# Nanobody substitutions against the ParE toxin

The target is the ParE toxin of the parDE type II toxin-antitoxin system from Opitutae.

Target sequence: MRIILRREAEIELIAAAQYYESIRPGLGAAFLNEAENAFGALVQFPAQWRVIQANVRRGLLRRFPYAFYYWEKIPREELEILSISHSKRHPLYWISRHES

Starting nanobody, numbered sequentially: EVQLVESGGGLVQPGGSLRLSCAASGYNFRLYEMGWYRQAPGKGREFVAAIGPFGSTDYADSVKGRFTISRDNSKNTVYLQMNSLRAEDTAVYYCAAGNVLNPSERYWGQGTQVTVSS

Predicted complex (target, then binder):
Amino acid sequence: MRIILRREAEIELIAAAQYYESIRPGLGAAFLNEAENAFGALVQFPAQWRVIQANVRRGLLRRFPYAFYYWEKIPREELEILSISHSKRHPLYWISRHES
Amino acid sequence: EVQLVESGGGLVQPGGSLRLSCAASGYNFRLYEMGWYRQAPGKGREFVAAIGPFGSTDYADSVKGRFTISRDNSKNTVYLQMNSLRAEDTAVYYCAAGNVLNPSERYWGQGTQVTVSS
């Protein structure tokens, strides 16, 4: 089982990390560390977060107000991160990424 | 003091292969998308490939299926495996680190020459 970030999700992740780094040196690295830990936990427990739409689940980062959305590509043994964004953003803004 | 140092260029016959490396220092490598660009004589610099810190990739249409970008975050290094090389791949290849918040601020290496000639 491996983690794959959709291109749009990786750009969102980088943008958030660079934003936090601009606020305080080291904060962007802390954000990335927490995201990596959250995604790593999915490898062991892919169903730990509830399904919110179709087969997509919504997880939350603990120390940062960010949500991530993912699904399991069972035939390929992959977990794909479709998006990561501020937790107050509309929960289905990523839906067109899942349809393509 | 951001430094990007390319290596691995050289002269190769058509159909051959080369692997480029770019060693990065002076910044937090994990925070940046890394990429390769190239510039042929008399032309502008063009995009070749990019890779994010979690491994998502993008390629120019002209190199898809022939070139593979990869990165090793533990070694602060990005690679470009170039297979099935053609004469039109002849160029100076530049490593780049992209600032997503300010796209006009990109860090560049000095470049490495790739020459594909029979």

The structures and binding effects described here may be plausible, but all are computed rather than measured.

## 1. Phe54 to Leu

Changing the binder's Phe54 to Leu in CDR2 makes computed binding go down. Leucine still lies against target Leu5, Leu13 and Glu36 and reaches Phe39, but keeps only the backbone hydrogen bond at Glu10. Binder Ser56 also loses target Arg7. An aromatic ring probably fills this site better.

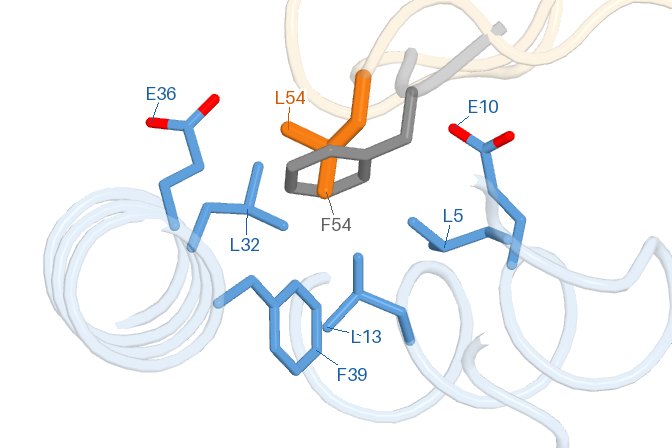
Phe54 to Leu beside target Leu5, Glu10, Leu13 and Phe39, with the old side chain gray, the new one orange and target residues blue. Throughout, dashed lines are the polar contacts of just the one model drawn; only those that persist from model to model count as bonds in the text.

## 2. Tyr32 to Phe, Gly55 to Ile

The candidate combining Tyr32 to Phe in CDR1 with Gly55 to Ile in CDR2 is inferior by the score. Position 32 loses a faint contact with target Gln18, while Ile55 finds target Ile3 and Leu5. Lost backbone hydrogen bonds to target Glu10 and Gln18 may outweigh the gains, though neither substitution can be blamed alone.

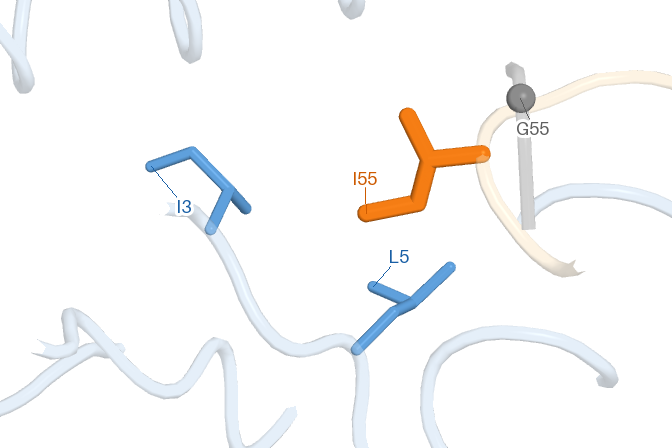
Gly55 to Ile near target Ile3 and Leu5, with the old binder laid onto the new pose.

## 3. Ser56 to Arg

For Ser56 to Arg in CDR2, the predicted effect is negative. Serine hydrogen bonds to target Arg7 and Glu10, whereas this candidate cannot be placed reliably. A long, positive side chain may crowd the site and repel Arg7.

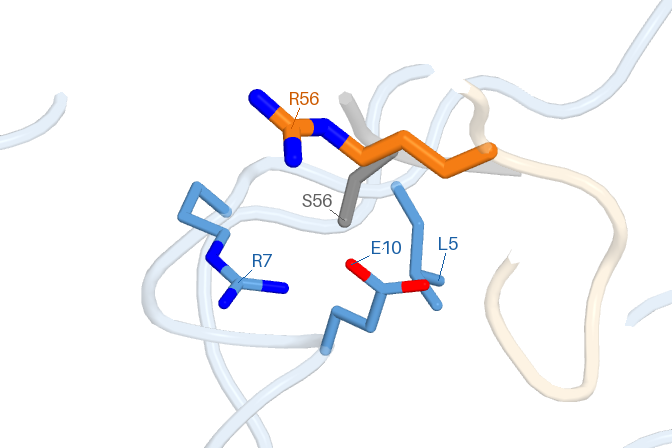
Ser56 to Arg with target Leu5, Arg7 and Glu10.

## 4. Pro53 to Arg

With Pro53 to Arg in CDR2, computed binding goes down. Proline rests against target Glu10 and Ile14. Arginine instead makes a backbone hydrogen bond to Glu10 and a salt bridge with target Glu36, and the binder shifts. The new charge pair apparently does not repay the disturbed packing.

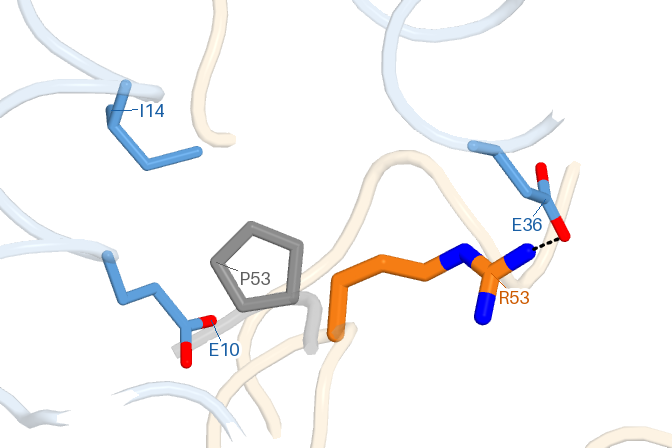
Pro53 to Arg among target Glu10, Ile14 and Glu36.

## 5. Arg30 to Ile, Leu101 to Ser

Together, Arg30 to Ile in CDR1 and Leu101 to Ser in CDR3 have a strongly negative predicted effect. No trustworthy pose emerges. Isoleucine cannot reproduce arginine's salt bridge with target Glu36 or its hydrogen bond to Asn33, and serine lacks the bulk that leucine sets against target Gln18 and Tyr19. Either loss could matter.

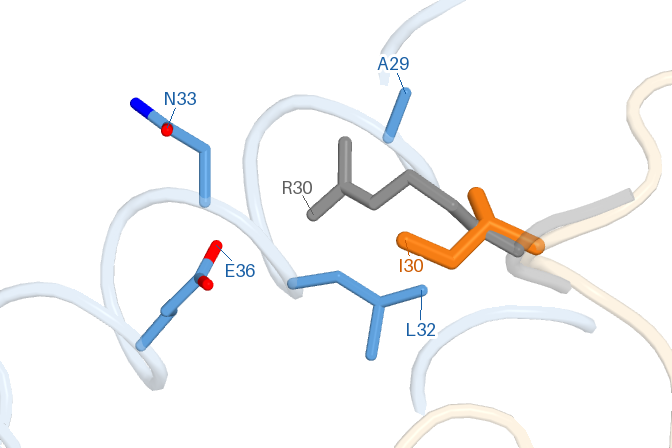
Arg30 to Ile beside target Leu32, Asn33 and Glu36.

## 6. Phe54 to Tyr

Phe54 to Tyr makes computed binding go up, and this candidate becomes the parent sequence. The ring keeps its earlier contacts and adds packing against target Leu32 and a hydrogen bond to Glu36. A hydroxyl plausibly suits the acidic rim of this hydrophobic patch.

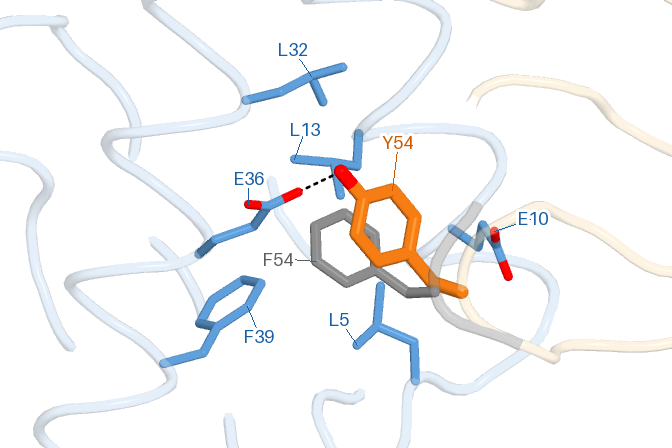
Phe54 to Tyr with target Leu5, Leu13, Leu32 and Glu36.

## 7. Met34 to Glu, Tyr54 to Phe

Pairing Met34 to Glu in CDR1 with Tyr54 to Phe is superior by the score, and both pass into the parent sequence. The restored phenylalanine gives up the hydrogen bond to target Glu36 but adds target Phe39. Residue 34 makes no lasting target contact in either form, so its contacts do not explain the gain. This position usually faces the nanobody core, and the substitution may act indirectly on the loops.

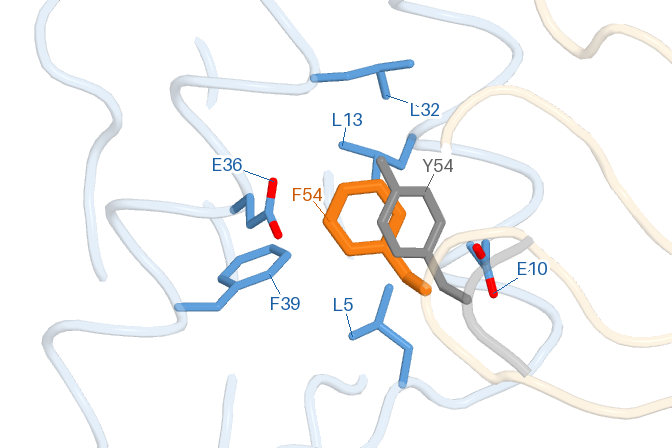
Tyr54 to Phe with target Leu13, Leu32, Glu36 and Phe39.

## 8. Pro53 to His

Pro53 to His sends computed binding sharply down. Histidine trades proline's contact with target Ile14 for a hydrogen bond to Glu36, and binder Phe54 loses target Leu32. The compact, rigid proline may help position its aromatic neighbor.

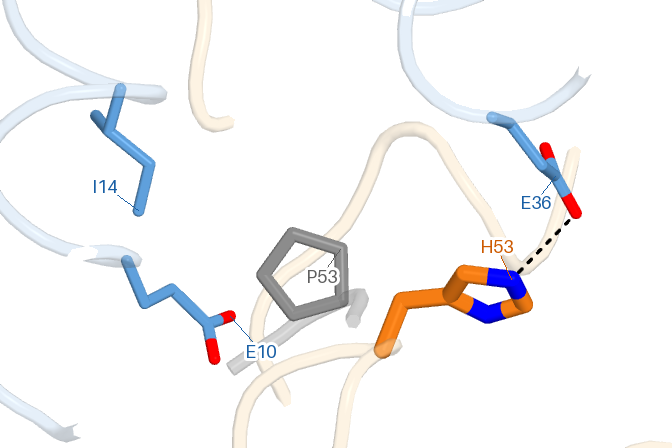
Pro53 to His near target Glu10, Ile14 and Glu36.

## 9. Arg30 to Asn, Ala50 to Ser

The candidate with Arg30 to Asn and, in CDR2, Ala50 to Ser is far inferior by the score. The short, neutral asparagine loses the salt bridge with target Glu36, and position 50 no longer grazes target Arg7. The missing charge pair is the likelier cause, but it is not tested separately.

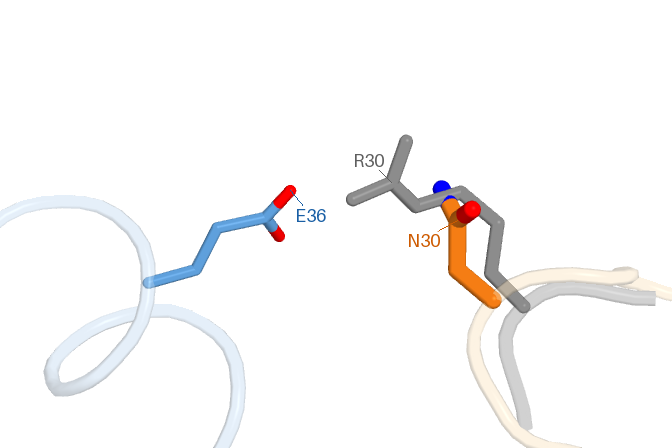
Arg30 to Asn beside target Glu36.

## 10. Gly52 to Pro

Substituting Gly52 to Pro in CDR2 has a large negative predicted effect. Glycine only brushes target Arg7 and Glu10, and the main losses are further along the loop: binder Pro53 leaves target Ile14, and binder Phe54 loses its packing and backbone hydrogen bond with target Glu10. Proline probably restricts a backbone shape that glycine allows.

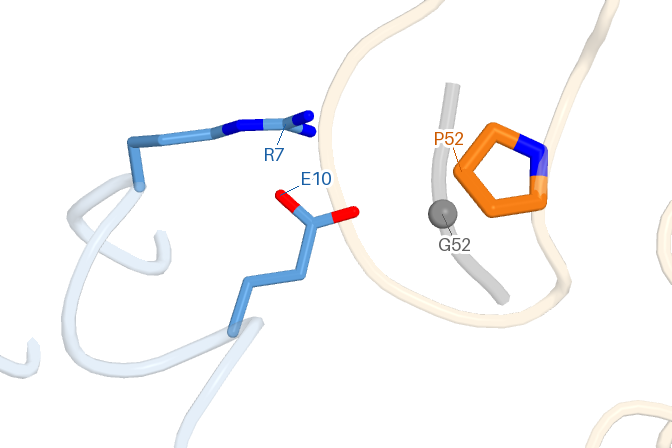
Gly52 to Pro near target Arg7 and Glu10.

## 11. Gly55 to Asn

After Gly55 to Asn, computed binding goes down steeply. Both residues merely skim target Glu10. Despite added CDR1 contacts, binder Phe54 loses target Leu32 and Phe39, and binder Asp58 loses target Arg7. A side chain here may distort the CDR2 turn.

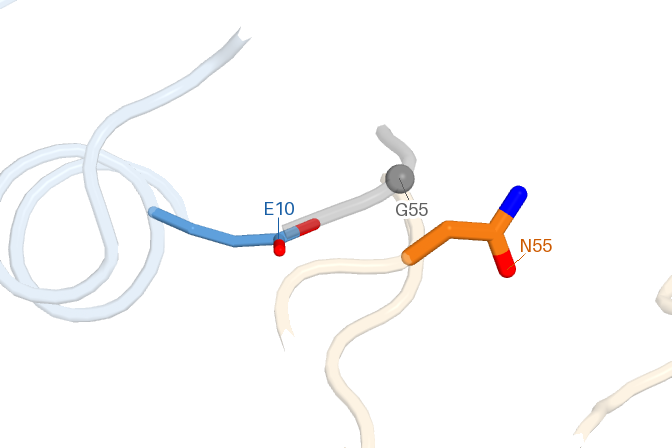
Gly55 to Asn beside target Glu10.

## 12. Ser56 to Gln

Ser56 to Gln is markedly inferior by the score. Glutamine still touches target Arg7 and Glu10 but makes none of serine's hydrogen bonds to them. Polarity alone seems insufficient, with the site favoring a polar group close to the backbone.

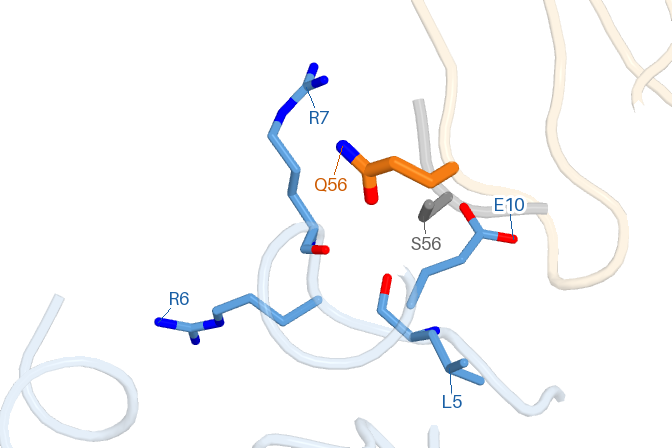
Ser56 to Gln with target Leu5, Arg6, Arg7 and Glu10.

## 13. Arg30 to Leu, Leu31 to Val

For Arg30 to Leu with Leu31 to Val, both in CDR1, the predicted effect is strongly negative. Leu30 leans on target Leu32 and Glu36 but cannot form the salt bridge, while position 31 stays in marginal contact with Leu32. Hydrophobic contact seems a poor replacement for charge, although the valine may share responsibility.

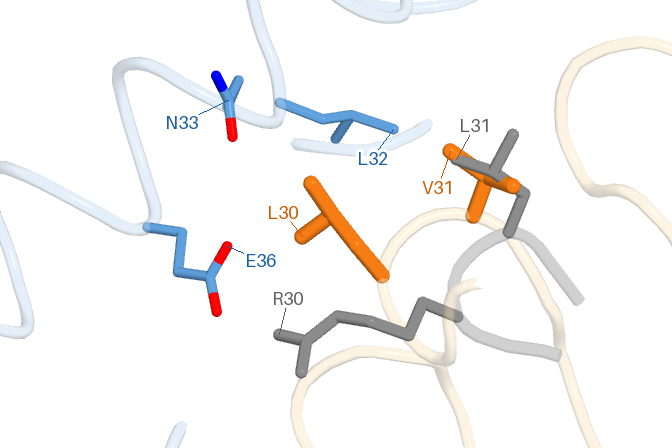
Arg30 to Leu and Leu31 to Val near target Leu32, Asn33 and Glu36.

## 14. Pro53 to Asn

Pro53 to Asn takes computed binding far down. Asparagine gains a backbone hydrogen bond to target Glu10 but abandons Ile14. As with arginine and histidine, a new polar interaction apparently cannot replace proline's nonpolar contact and constrained shape.

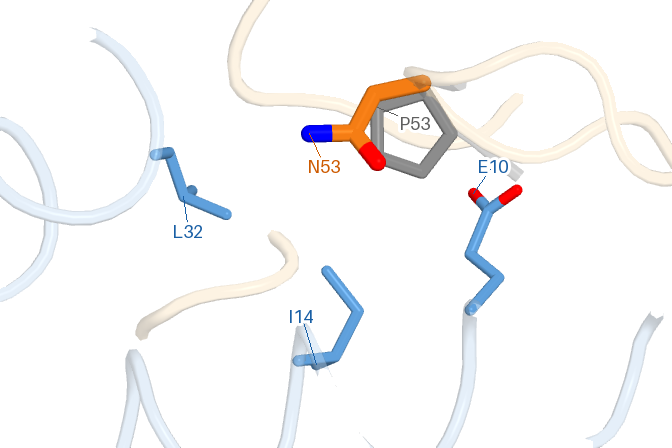
Pro53 to Asn among target Glu10, Ile14 and Leu32.

## 15. Phe54 to Gly

The Phe54 to Gly candidate is greatly inferior by the score. It removes the ring that spans target Leu5, Glu10, Leu13, Leu32, Glu36 and Phe39, and the binder's placement becomes uncertain. This suggests that the ring is a central anchor.

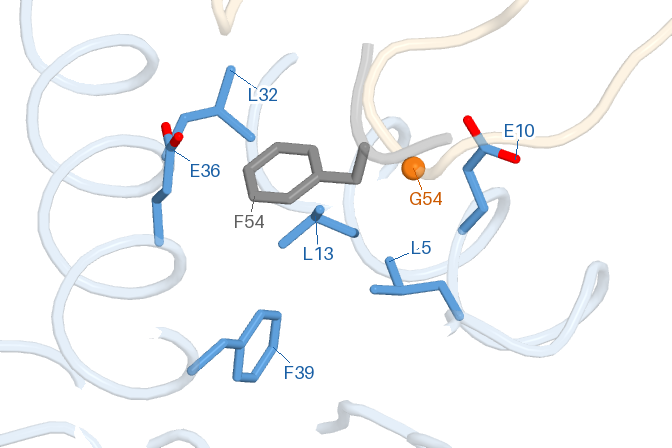
Phe54 to Gly with target Leu5, Leu13, Leu32 and Phe39.

## 16. Ser56 to Leu, Leu101 to Ile

Combining Ser56 to Leu with Leu101 to Ile gives a large negative predicted effect. Leucine lacks serine's hydroxyl for hydrogen bonding near target Arg7 and Glu10. In the parent sequence, Leu101 now covers target Ala17, Glu21, Gly28, Ala29 and Leu32, a surface that a differently branched chain may fit poorly. No dependable pose is found, and the two effects cannot be separated.

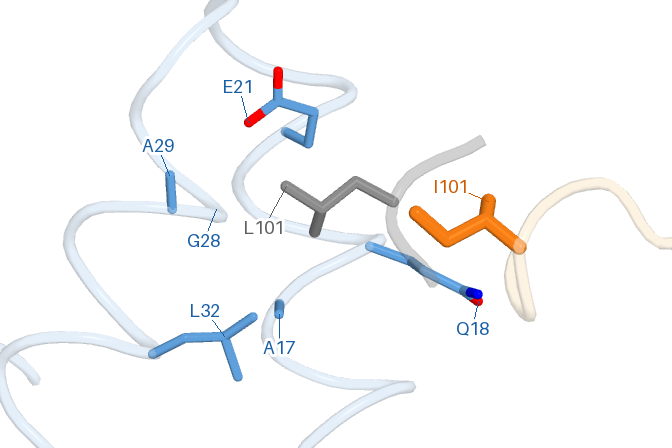
Leu101 to Ile near target Ala17, Glu21, Gly28 and Leu32, with the candidate laid onto the parent's pose.

## 17. Val100 to Phe, Pro103 to Ser

With Val100 to Phe and Pro103 to Ser in CDR3, computed binding goes down. Phe100 keeps target Ile14 and the backbone hydrogen bond to Gln18 and adds Ile11, while position 103 loses a glancing contact with Gln18. Binder Leu101 leaves target Ala17 and Glu21, so extra bulk or lost rigidity may rearrange the loop.

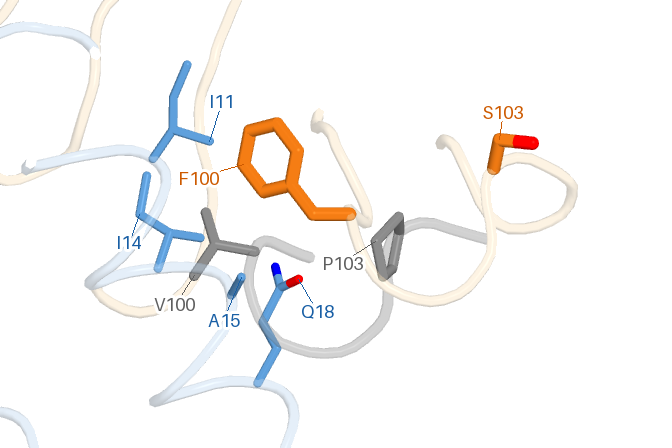
Val100 to Phe and Pro103 to Ser near target Ile11, Ile14 and Gln18, with the old binder laid onto the new pose.

## 18. Glu33 to Ile

Glu33 to Ile in CDR1 is inferior by the score. Isoleucine reaches target Ile11 and Ile14 but gives up the salt bridge with Arg7, which appears to be worth more than the added nonpolar contact.

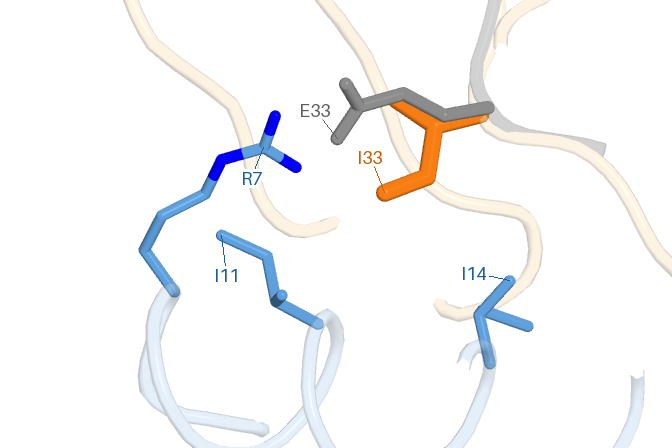
Glu33 to Ile near target Arg7, Ile11 and Ile14, with the old binder laid onto the new pose.

## What the predictions favor

Candidate 7 is the best overall: EVQLVESGGGLVQPGGSLRLSCAASGYNFRLYEEGWYRQAPGKGREFVAAIGPFGSTDYADSVKGRFTISRDNSKNTVYLQMNSLRAEDTAVYYCAAGNVLNPSERYWGQGTQVTVSS

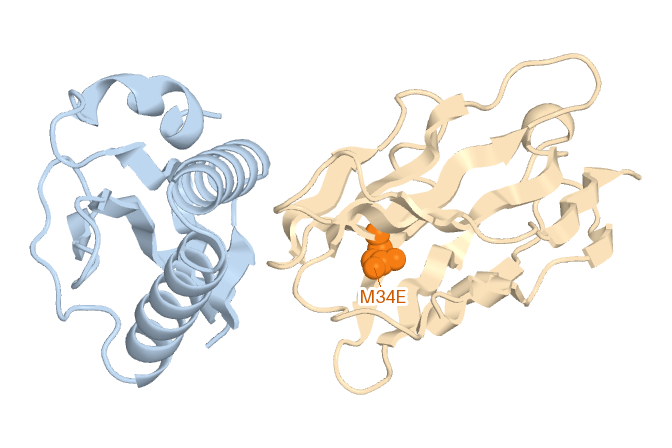
The final complex, with the target pale blue, the binder pale orange and the side chain changed by Met34 to Glu as orange spheres.

Its computed binding is far above that of the starting nanobody, and its modelled interface is moderately confident. Because position 54 returns to phenylalanine, Met34 to Glu is the only net substitution and accounts for that predicted gain, by a mechanism that remains unclear.

The predictions favor an aromatic residue at binder position 54, filling the target patch around Leu5, Leu13, Leu32 and Phe39. Tyrosine is preferred alongside Met34 but is untested with Glu34. Around the ring, they favor a compact CDR2 with Gly52, Pro53 and Gly55, and a small Ser56 that hydrogen bonds to target Arg7 and Glu10.

Complementary charges flank this loop, with binder Glu33 facing target Arg7 and binder Arg30 facing target Glu36. In CDR3, medium-sized aliphatic side chains complete the interface: Val100 against target Ile14, and Leu101 against the target surface around Ala17 and Gly28. The evidence for positions 30, 100 and 101 comes only from paired substitutions.

The predictions disfavor shrinking the aromatic anchor, enlarging the small CDR2 residues, and exchanging salt bridges for hydrophobic contacts.